Changing a nanobody against a Saccharomonospora TUDOR domain protein

The target is the hypervirulence associated protein TUDOR domain-containing protein from Saccharomonospora.

Target sequence: MAEFKKGDRVRWEAGNQSSVGTVEEKITSDTEAGGRTVKASKEHPQYLVRSEKTGKTAVHHPDKLHRVD

Starting nanobody, numbered sequentially along the chain: EVQLVESGGGLVQPGGSLRLSCVGSGRTSRISYMGWYRQAPGQEPEFLARIFNDGVTSYADSVKGRFTISRDLAKSTVYLQMDYLKPEDTAVYYCNAGYRRSSDQAWGQGTQVTVSS

Co-folded model of the target and the binder:
């Protein structure tokens, strides 16, 4: 039940490498984001993140994200 | 669609300060954030700081406490105040902007910062 907010710096795994980026948005309802249809709710939110290295966006479940300090 | 122009770079002694500016023009109403990266020769670009339209900021650990990002929302302008500069801060500094829920980005052409005695 990790919770994040816009501006948080986070790390996640993508393929064989770790990515670092910024949480831009908490998604709490079904929407189009990160180049796909995202299923989400207030109880099961997802997060739109932006890679520092590439600038590309992605949407991940909170359990895939780790805060970086 | 959006053009970014950096200014304020130059030569400064170690321990000195510089303030960079980046002015956005064109279709700026859709910009969600502006930010700064830097790249030294032979290195990958490094994220430094980002500020969103609502004022939320994010900083890389390497510059936290020394660099401050700020914004004039009405002028689509972002600033980077750089204090306690070190030779390791020598790089080309790039302004960056992006859009909500989009991987599209805009980049400036860069401004050189050189820290040397």
């Amino acid at each position: 039940m990790a919770e994040f907010k816009k501006g948080d710096r986070v790390r996640w795994e993508a393929g064989n490498q770790s990515s670092v980026g910024t949480v831009e948005e908490k998604i709490t309802s079904d929407t189009e984001a990160g180049g796909r249809t995202v299923k989400a709710s207030k109880e099961h939110p997802q997060y739109l993140v932006r890679s520092e290295k590439t600038g590309k966006t992605a949407v991940h479940h909170p359990d895939k994200l780790h805060r970086v300090d | 669609e959006v053009q970014l122009v950096e200014s304020g770079g130059g030569l400064v002694q170690p321990g000195g300060s510089l303030r960079l500016s980046c002015v956005g023009s064109g279709r700026t109403s859709r910009i969600s954030y502006m930010g700064w990266y830097r790249q030294a020769p032979g290195q990958e670009p490094e994220f430094l700081a980002r500020i969103f339209n609502d004022g939320v900021t994010s900083y890389a650990d390497s510059v936290k406490g020394r660099f401050t990002i700020s914004r004039d929302l009405a002028k689509s302008t972002v600033y980077l105040q750089m204090d306690y500069l070190k030779p390791e801060d020598t790089a080309v500094y790039y302004c960056n902007a992006g859009y909500r829920r989009s991987s599209d980005q805009a980049w400036g052409q860069g401004t050189q910062v050189t820290v040397s005695s």

All structures and binding outcomes here were computed, not measured.

Step 1, S32N/R101Y, left predicted affinity about the same. In the binder's CDR3, Arg101 had formed a salt bridge with target Glu25, hydrogen-bonded to Thr31 and the Glu32 backbone, and rested against Ala33 and Leu48. Tyr101 hydrogen-bonded to Glu25 and lay against it and Leu48, so ring contact may have offset the lost charge. In CDR1, Ser32 had no steady contact, and Asn32 only grazed target Lys6 and Glu24. The starting design remained the template.

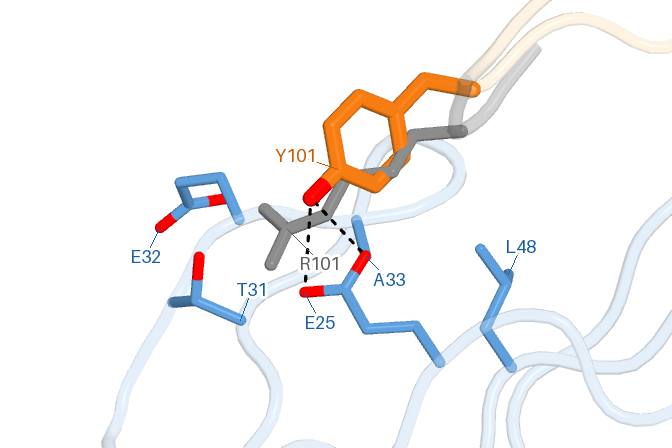
R101Y near target Glu25, Thr31, Ala33 and Leu48, with the old side chain gray, the new one orange and target residues blue. Each close-up shows one of several predicted models, with close polar atoms joined by dashes; some don't hold up in repeat predictions, and the text doesn't count them.

Step 2, R50F/S58T, came out far behind in the prediction. In CDR2, the binder's Arg50 had hydrogen-bonded to target Thr22, and its Ser58 to the backbone of target Gly7. Phenylalanine cannot make such a bond, and threonine adds a methyl beside the hydroxyl. The variant could not be placed reliably, leaving the cause open, and both changes were dropped.

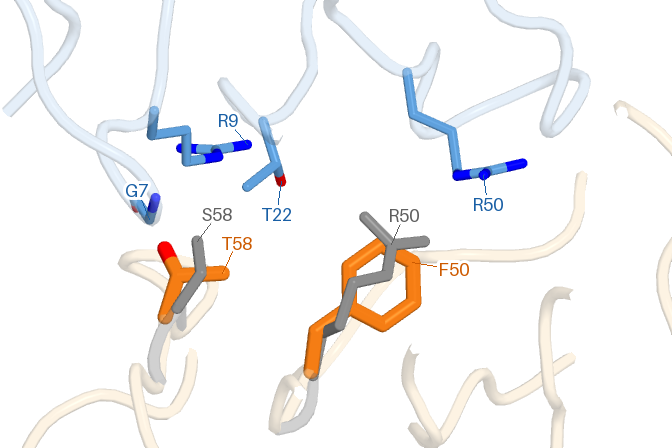
R50F/S58T laid onto the template's pose, near target Gly7, Arg9, Thr22 and Arg50.

Step 3 tried Y33L/Y99F, which the model made much less likely to bind. The binder's Tyr33, in CDR1, had leaned against target Arg50 and hydrogen-bonded to it. Tyr99, in CDR3, bonded to the same arginine through its backbone, which phenylalanine could also do. No dependable pose emerged to show which change hurt, and the template stayed.

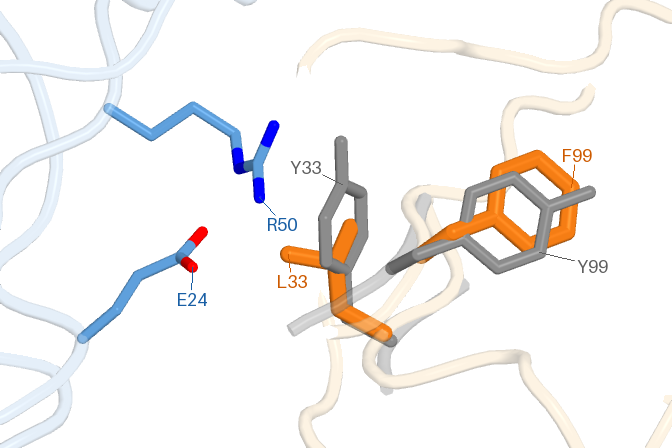
Y33L/Y99F laid onto the template's pose, near target Glu24 and Arg50.

Step 4, R50F/R101Y, was predicted to improve binding. The binder's Phe50 gave up the bond to target Thr22 and settled against target Arg50, Ser51 and Glu52. Tyr101 replaced the salt bridge to target Glu25 with a hydrogen bond and covered Thr31, Ala33 and Leu48, a patch whose nonpolar groups plausibly suit a ring.

Nearby, binder Ser32 gained bonds to target Glu24 and Arg50, and binder Tyr33 switched from that arginine to the Gly55 backbone. Binder Ser58 and Ser102 lost their bonds to target Gly7 and Arg50, respectively. Neither change earned the credit alone, but Phe50 being tolerated here cast suspicion on S58T in step 2. This variant became the template.

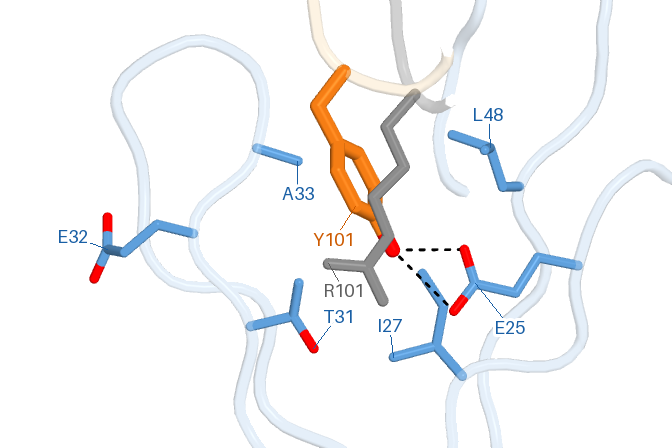
R101Y near target Glu25, Ile27, Thr31, Ala33 and Leu48.

With S32N/F52W in step 5, predicted affinity was higher than the template's. In the binder's CDR2, Phe52 had sat against target Lys6, Thr22 and Glu24. Trp52 kept those contacts and added a hydrogen bond to Glu24, something its indole NH allows and phenylalanine does not. Binder Asn32 only brushed Glu24, losing the serine's bonds to that residue and target Arg50.

Binder Tyr33 and Ser102 regained their bonds to target Arg50, while Phe50 drew away from target Ser51 and Glu52. Tryptophan looked the likelier contributor, though it was not tested alone. Both changes were carried forward.

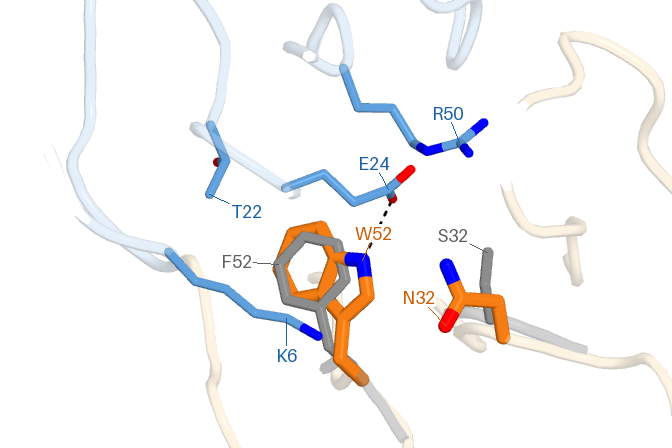
S32N/F52W near target Lys6, Thr22, Glu24 and Arg50.

Step 6, R100Y/S103D, was predicted to impair binding severely. In the binder's CDR3, Arg100 had supplied the remaining salt bridge to target Glu25, while Ser103 touched target Lys56 and bonded to both the backbone and side chain of Thr57. Tyrosine removed the charge, and aspartate could not donate a hydrogen bond as serine does. Either might have mattered, but the pose was too uncertain to tell. Neither was kept.

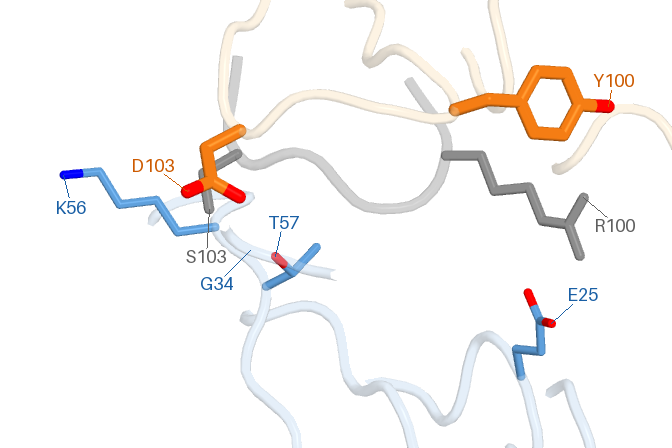
R100Y/S103D laid onto the template's pose, near target Glu25, Gly34, Lys56 and Thr57.

In step 7, Y33E/S103H fell far behind the template in the prediction. Glutamate in place of binder Tyr33 might have paired with target Arg50, but no reliable complex was found. Histidine may have been too bulky for the spot binder Ser103 occupied beside target Lys56 and Thr57. The pair was discarded.

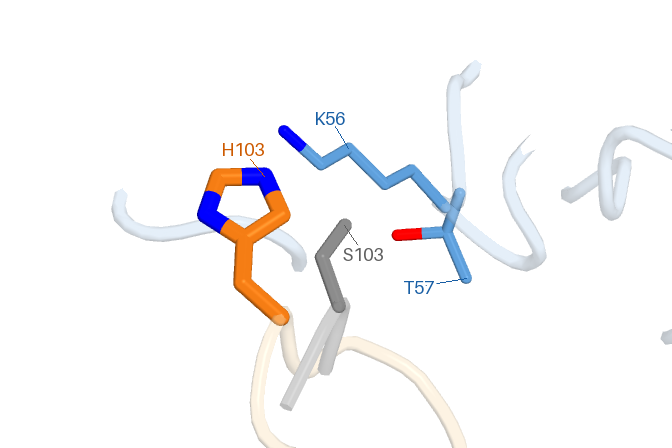
S103H laid onto the template's pose, near target Lys56 and Thr57.

Step 8 made D54Q/Y101F, and the variant was far less likely to bind, by the model. The binder's Asp54, in CDR2, had formed a salt bridge with target Lys6, and Tyr101 had hydrogen-bonded to target Glu25. The changes removed the charge and the hydroxyl suited to those contacts. With no trustworthy pose, their effects could not be separated, and the template stood.

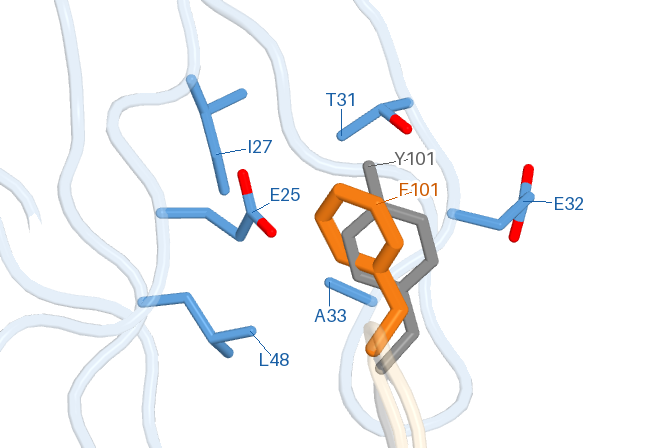
Y101F near target Glu25, Thr31, Ala33 and Leu48.

Step 9, Y33A/F50R, came out ahead in the prediction. Binder Ala33 made no steady contact, giving up the tyrosine's hold on target Arg50. The binder's restored Arg50 lay against that same arginine, as Phe50 had, now bringing like charges close. Binder Ser102 moved its backbone bond from target Arg50 to Thr57, and Ser58 lost some contact with target Thr22.

These contacts did not readily explain the gain. Arginines can stack their flat ends despite their charge, and removing the tyrosine may have made room, but that is conjecture. The variant became the template.

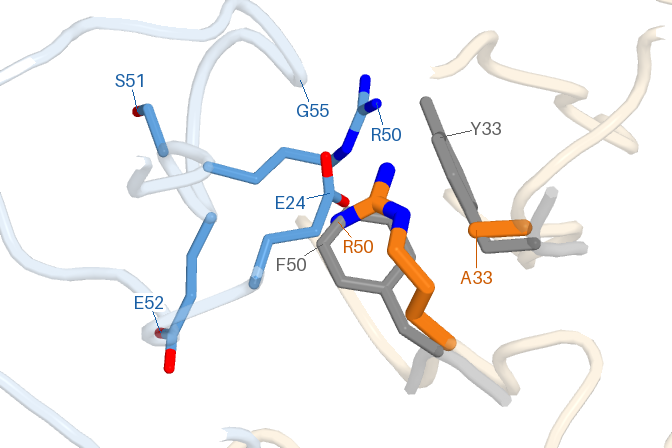
Y33A/F50R near target Glu24, Arg50, Ser51, Glu52 and Gly55.

After S58H/S103T in step 10, predicted affinity was much lower. Binder Ser58 had been hydrogen-bonding to target Thr22, whereas His58 rested against target Arg9 instead. Binder Thr103 only skimmed target Lys56 and Thr57, without the serine's bonds. Since threonine retains a hydroxyl, its extra methyl may have spoiled a close fit. Both serines stayed.

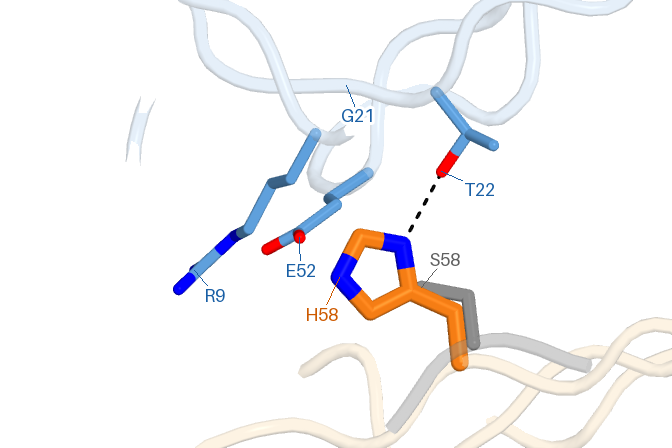
S58H near target Arg9, Gly21, Thr22 and Glu52.

Step 11 combined S58T/R100F and was predicted to impair binding badly, with no settled pose. Binder Phe100 could not replace the arginine's salt bridge to target Glu25, and Thr58 added bulk where serine had bonded to target Thr22. Both positions had featured in earlier losses, so either could have been responsible. The template was unchanged.

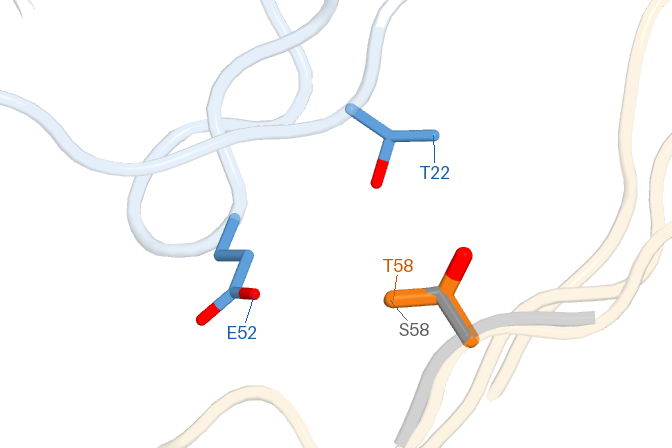
S58T laid onto the template's pose, near target Thr22 and Glu52.

Step 12, W52H/G98M, ended well behind in the prediction. Binder His52 still touched and bonded to target Glu24, but lost the tryptophan's contact with Lys6 and Thr22, suggesting that ring size mattered. In CDR3, Gly98 had hardly reached target Arg50, while Met98 pressed against it and Gly55.

Binder Ser102 regained its bond to target Arg50, but binder Asn32 and Tyr37 lost bonds they had by then formed to target Glu24 and the Gly55 backbone. The methionine may have crowded its neighbors. Neither change was retained.

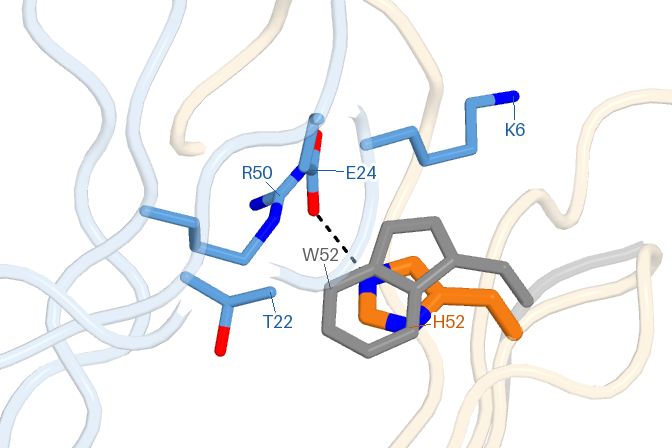
W52H near target Lys6, Thr22, Glu24 and Arg50.

For step 13, R50Q/R100H, the model rated binding far less likely. Glutamine at binder position 50 removed the like-charge pairing with target Arg50, but any benefit went unseen. Binder His100, shorter and mostly neutral, was probably a poor substitute in the salt bridge to target Glu25. The pose was unreliable, and both arginines stayed.

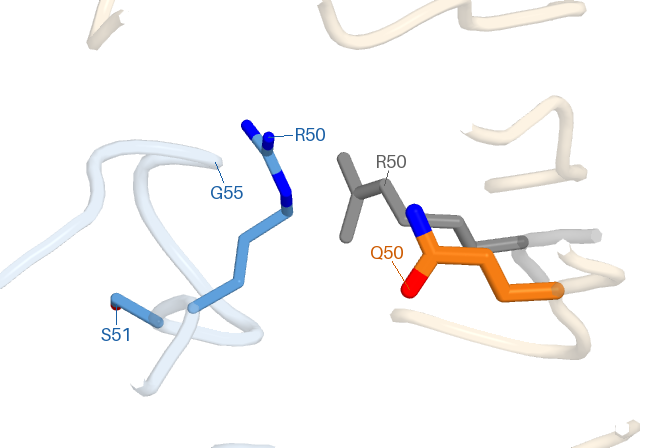
R50Q near target Arg50, Ser51 and Gly55.

Step 14, D54S/G98D, lowered predicted affinity sharply. Binder Ser54 lacked the charge that had paired with target Lys6. Binder Asp98 offered an acid near target Arg50, but glycine may have been needed there for space or backbone flexibility. No credible pose was available to check this, and the pair was dropped.

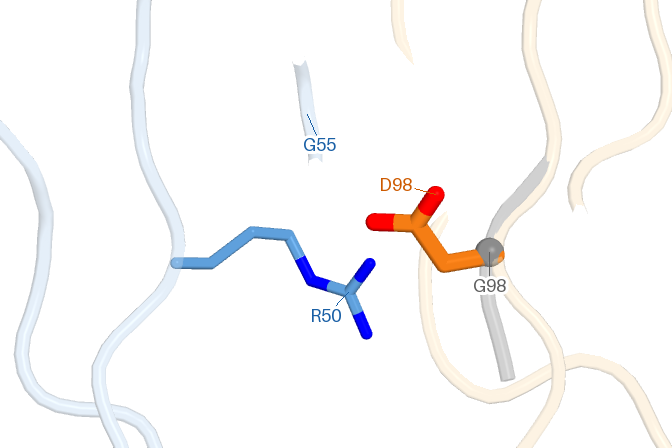
G98D laid onto the template's pose, near target Arg50 and Gly55.

S102A/S103N, in step 15, came out far behind in the prediction. Binder Ala102 lost the backbone bond to target Thr57 and made only glancing contact. Asn103 kept the bonds to Thr57 but no longer touched target Lys56, and binder Tyr101 slipped off target Thr31. The losses looked modest for so large a drop, perhaps reflecting a subtle change in CDR3 shape. The template was kept.

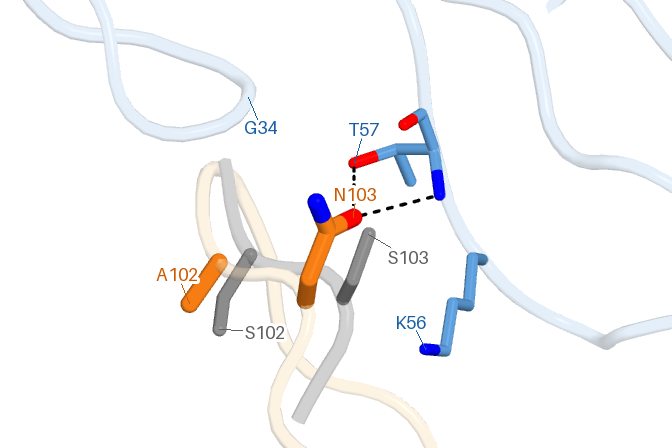
S102A/S103N near target Gly34, Lys56 and Thr57.

Step 16, Y101K/S103R, was predicted to impair binding greatly and gave no convincing pose. Binder Lys101 might have paired with target Glu25, but lacked the ring that covered Thr31, Ala33 and Leu48. Because arginine had served at 101, positive charge there was an unlikely explanation by itself. Binder Arg103 put a long, positive side chain where serine had fitted beside target Lys56. Neither was adopted.

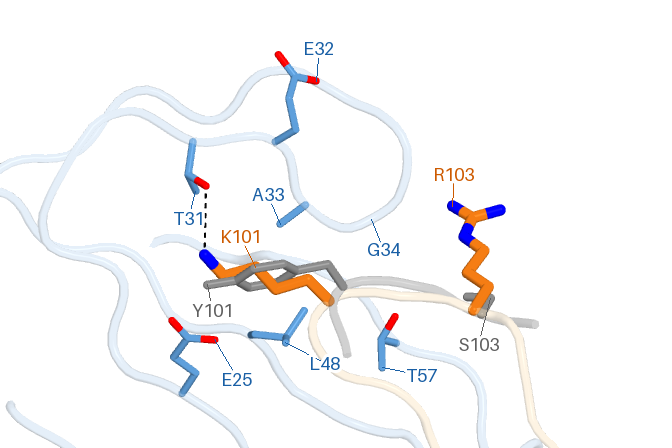
Y101K/S103R near target Glu25, Thr31, Ala33, Leu48 and Thr57.

In step 17, D54T/Y99Q made the nanobody much less likely to bind, by the model, and its pose shifted. Binder Thr54 lost the salt bridge to target Lys6 and merely grazed Thr57. Gln99 lost the backbone bond to target Arg50, and framework Tyr37 let go of the target's Glu52 and Gly55 backbones. Losing an anchor or reshaping CDR3 could each have caused the move. The template stayed.

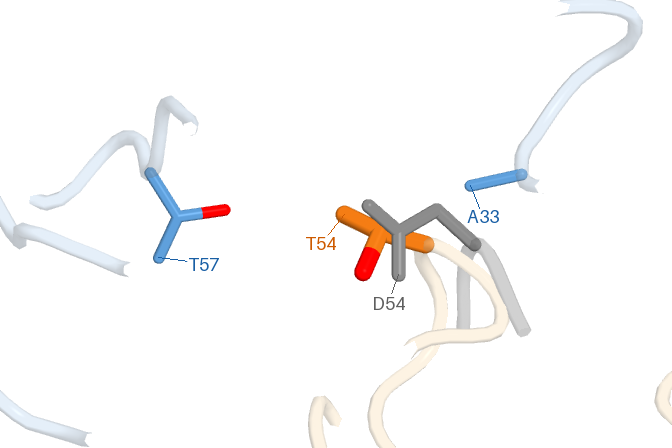
D54T with the old binder laid onto the new pose, near target Ala33 and Thr57.

Step 18, S58D/Y101F, gave far lower predicted affinity and no dependable placement. Binder Asp58 put a charge where serine had bonded to target Thr22. Phe101 again kept the ring but removed the hydroxyl suited to target Glu25. The blame could not be divided, and both were dropped.

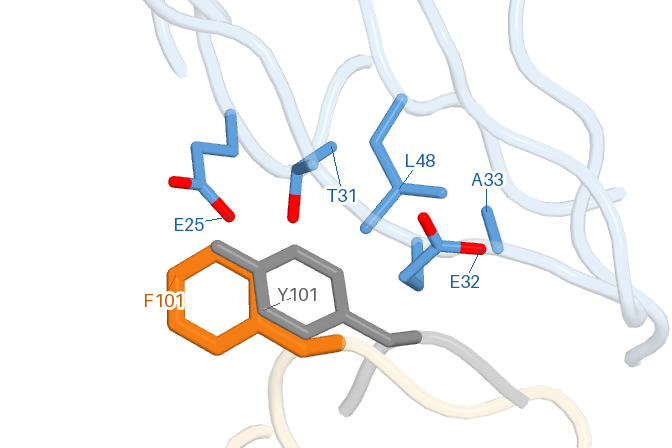
Y101F near target Glu25, Thr31, Glu32, Ala33 and Leu48.

The best design overall was the template from step 9, which came out far ahead of the start in the prediction and had a confidently modelled interface. It carried S32N/Y33A/F52W/R101Y, with position 50 back at arginine.

Final sequence: EVQLVESGGGLVQPGGSLRLSCVGSGRTSRINAMGWYRQAPGQEPEFLARIWNDGVTSYADSVKGRFTISRDLAKSTVYLQMDYLKPEDTAVYYCNAGYRYSSDQAWGQGTQVTVSS

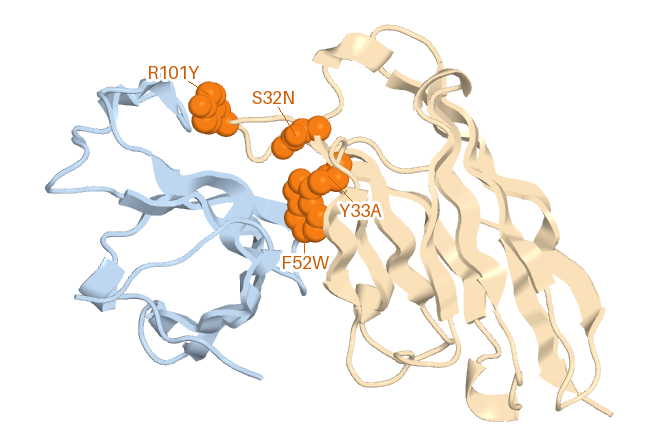
The whole final complex, with the target pale blue, the binder pale orange and side chains that differ from the start shown as orange spheres.

For this target, the predictions favored large aromatics that can also donate a hydrogen bond: binder Trp52 against target Lys6, Thr22 and Glu24, and binder Tyr101 reaching target Glu25 while covering Thr31, Ala33 and Leu48. They favored opposite charges beside these rings, with binder Asp54 meeting target Lys6 and binder Arg100 meeting target Glu25. Small residues were preferred at the binder's Ser58, by target Thr22, and along its CDR3 at Gly98, Ser102 and Ser103, the serines bonding to target Thr57. Binder Tyr99 held target Arg50 through its backbone.

Binder positions 32, 33 and 50 allowed some variation, with Asn32 bonding to target Glu24 and the Ala33/Arg50 combination faring best. The binder's Tyr37, Glu44, Phe47, Val56, Asp61 and Gln105 also contributed contacts, including salt bridges to target Lys53 and Arg9, but were never varied.

The predictions argued against removing the binder's charges at 54 and 100, enlarging 58, 98 or 103, replacing Tyr99 or Ser102, shrinking the ring at 52, or stripping the hydroxyl from Tyr101. Since every step changed a pair of residues, each of these preferences remains an inference.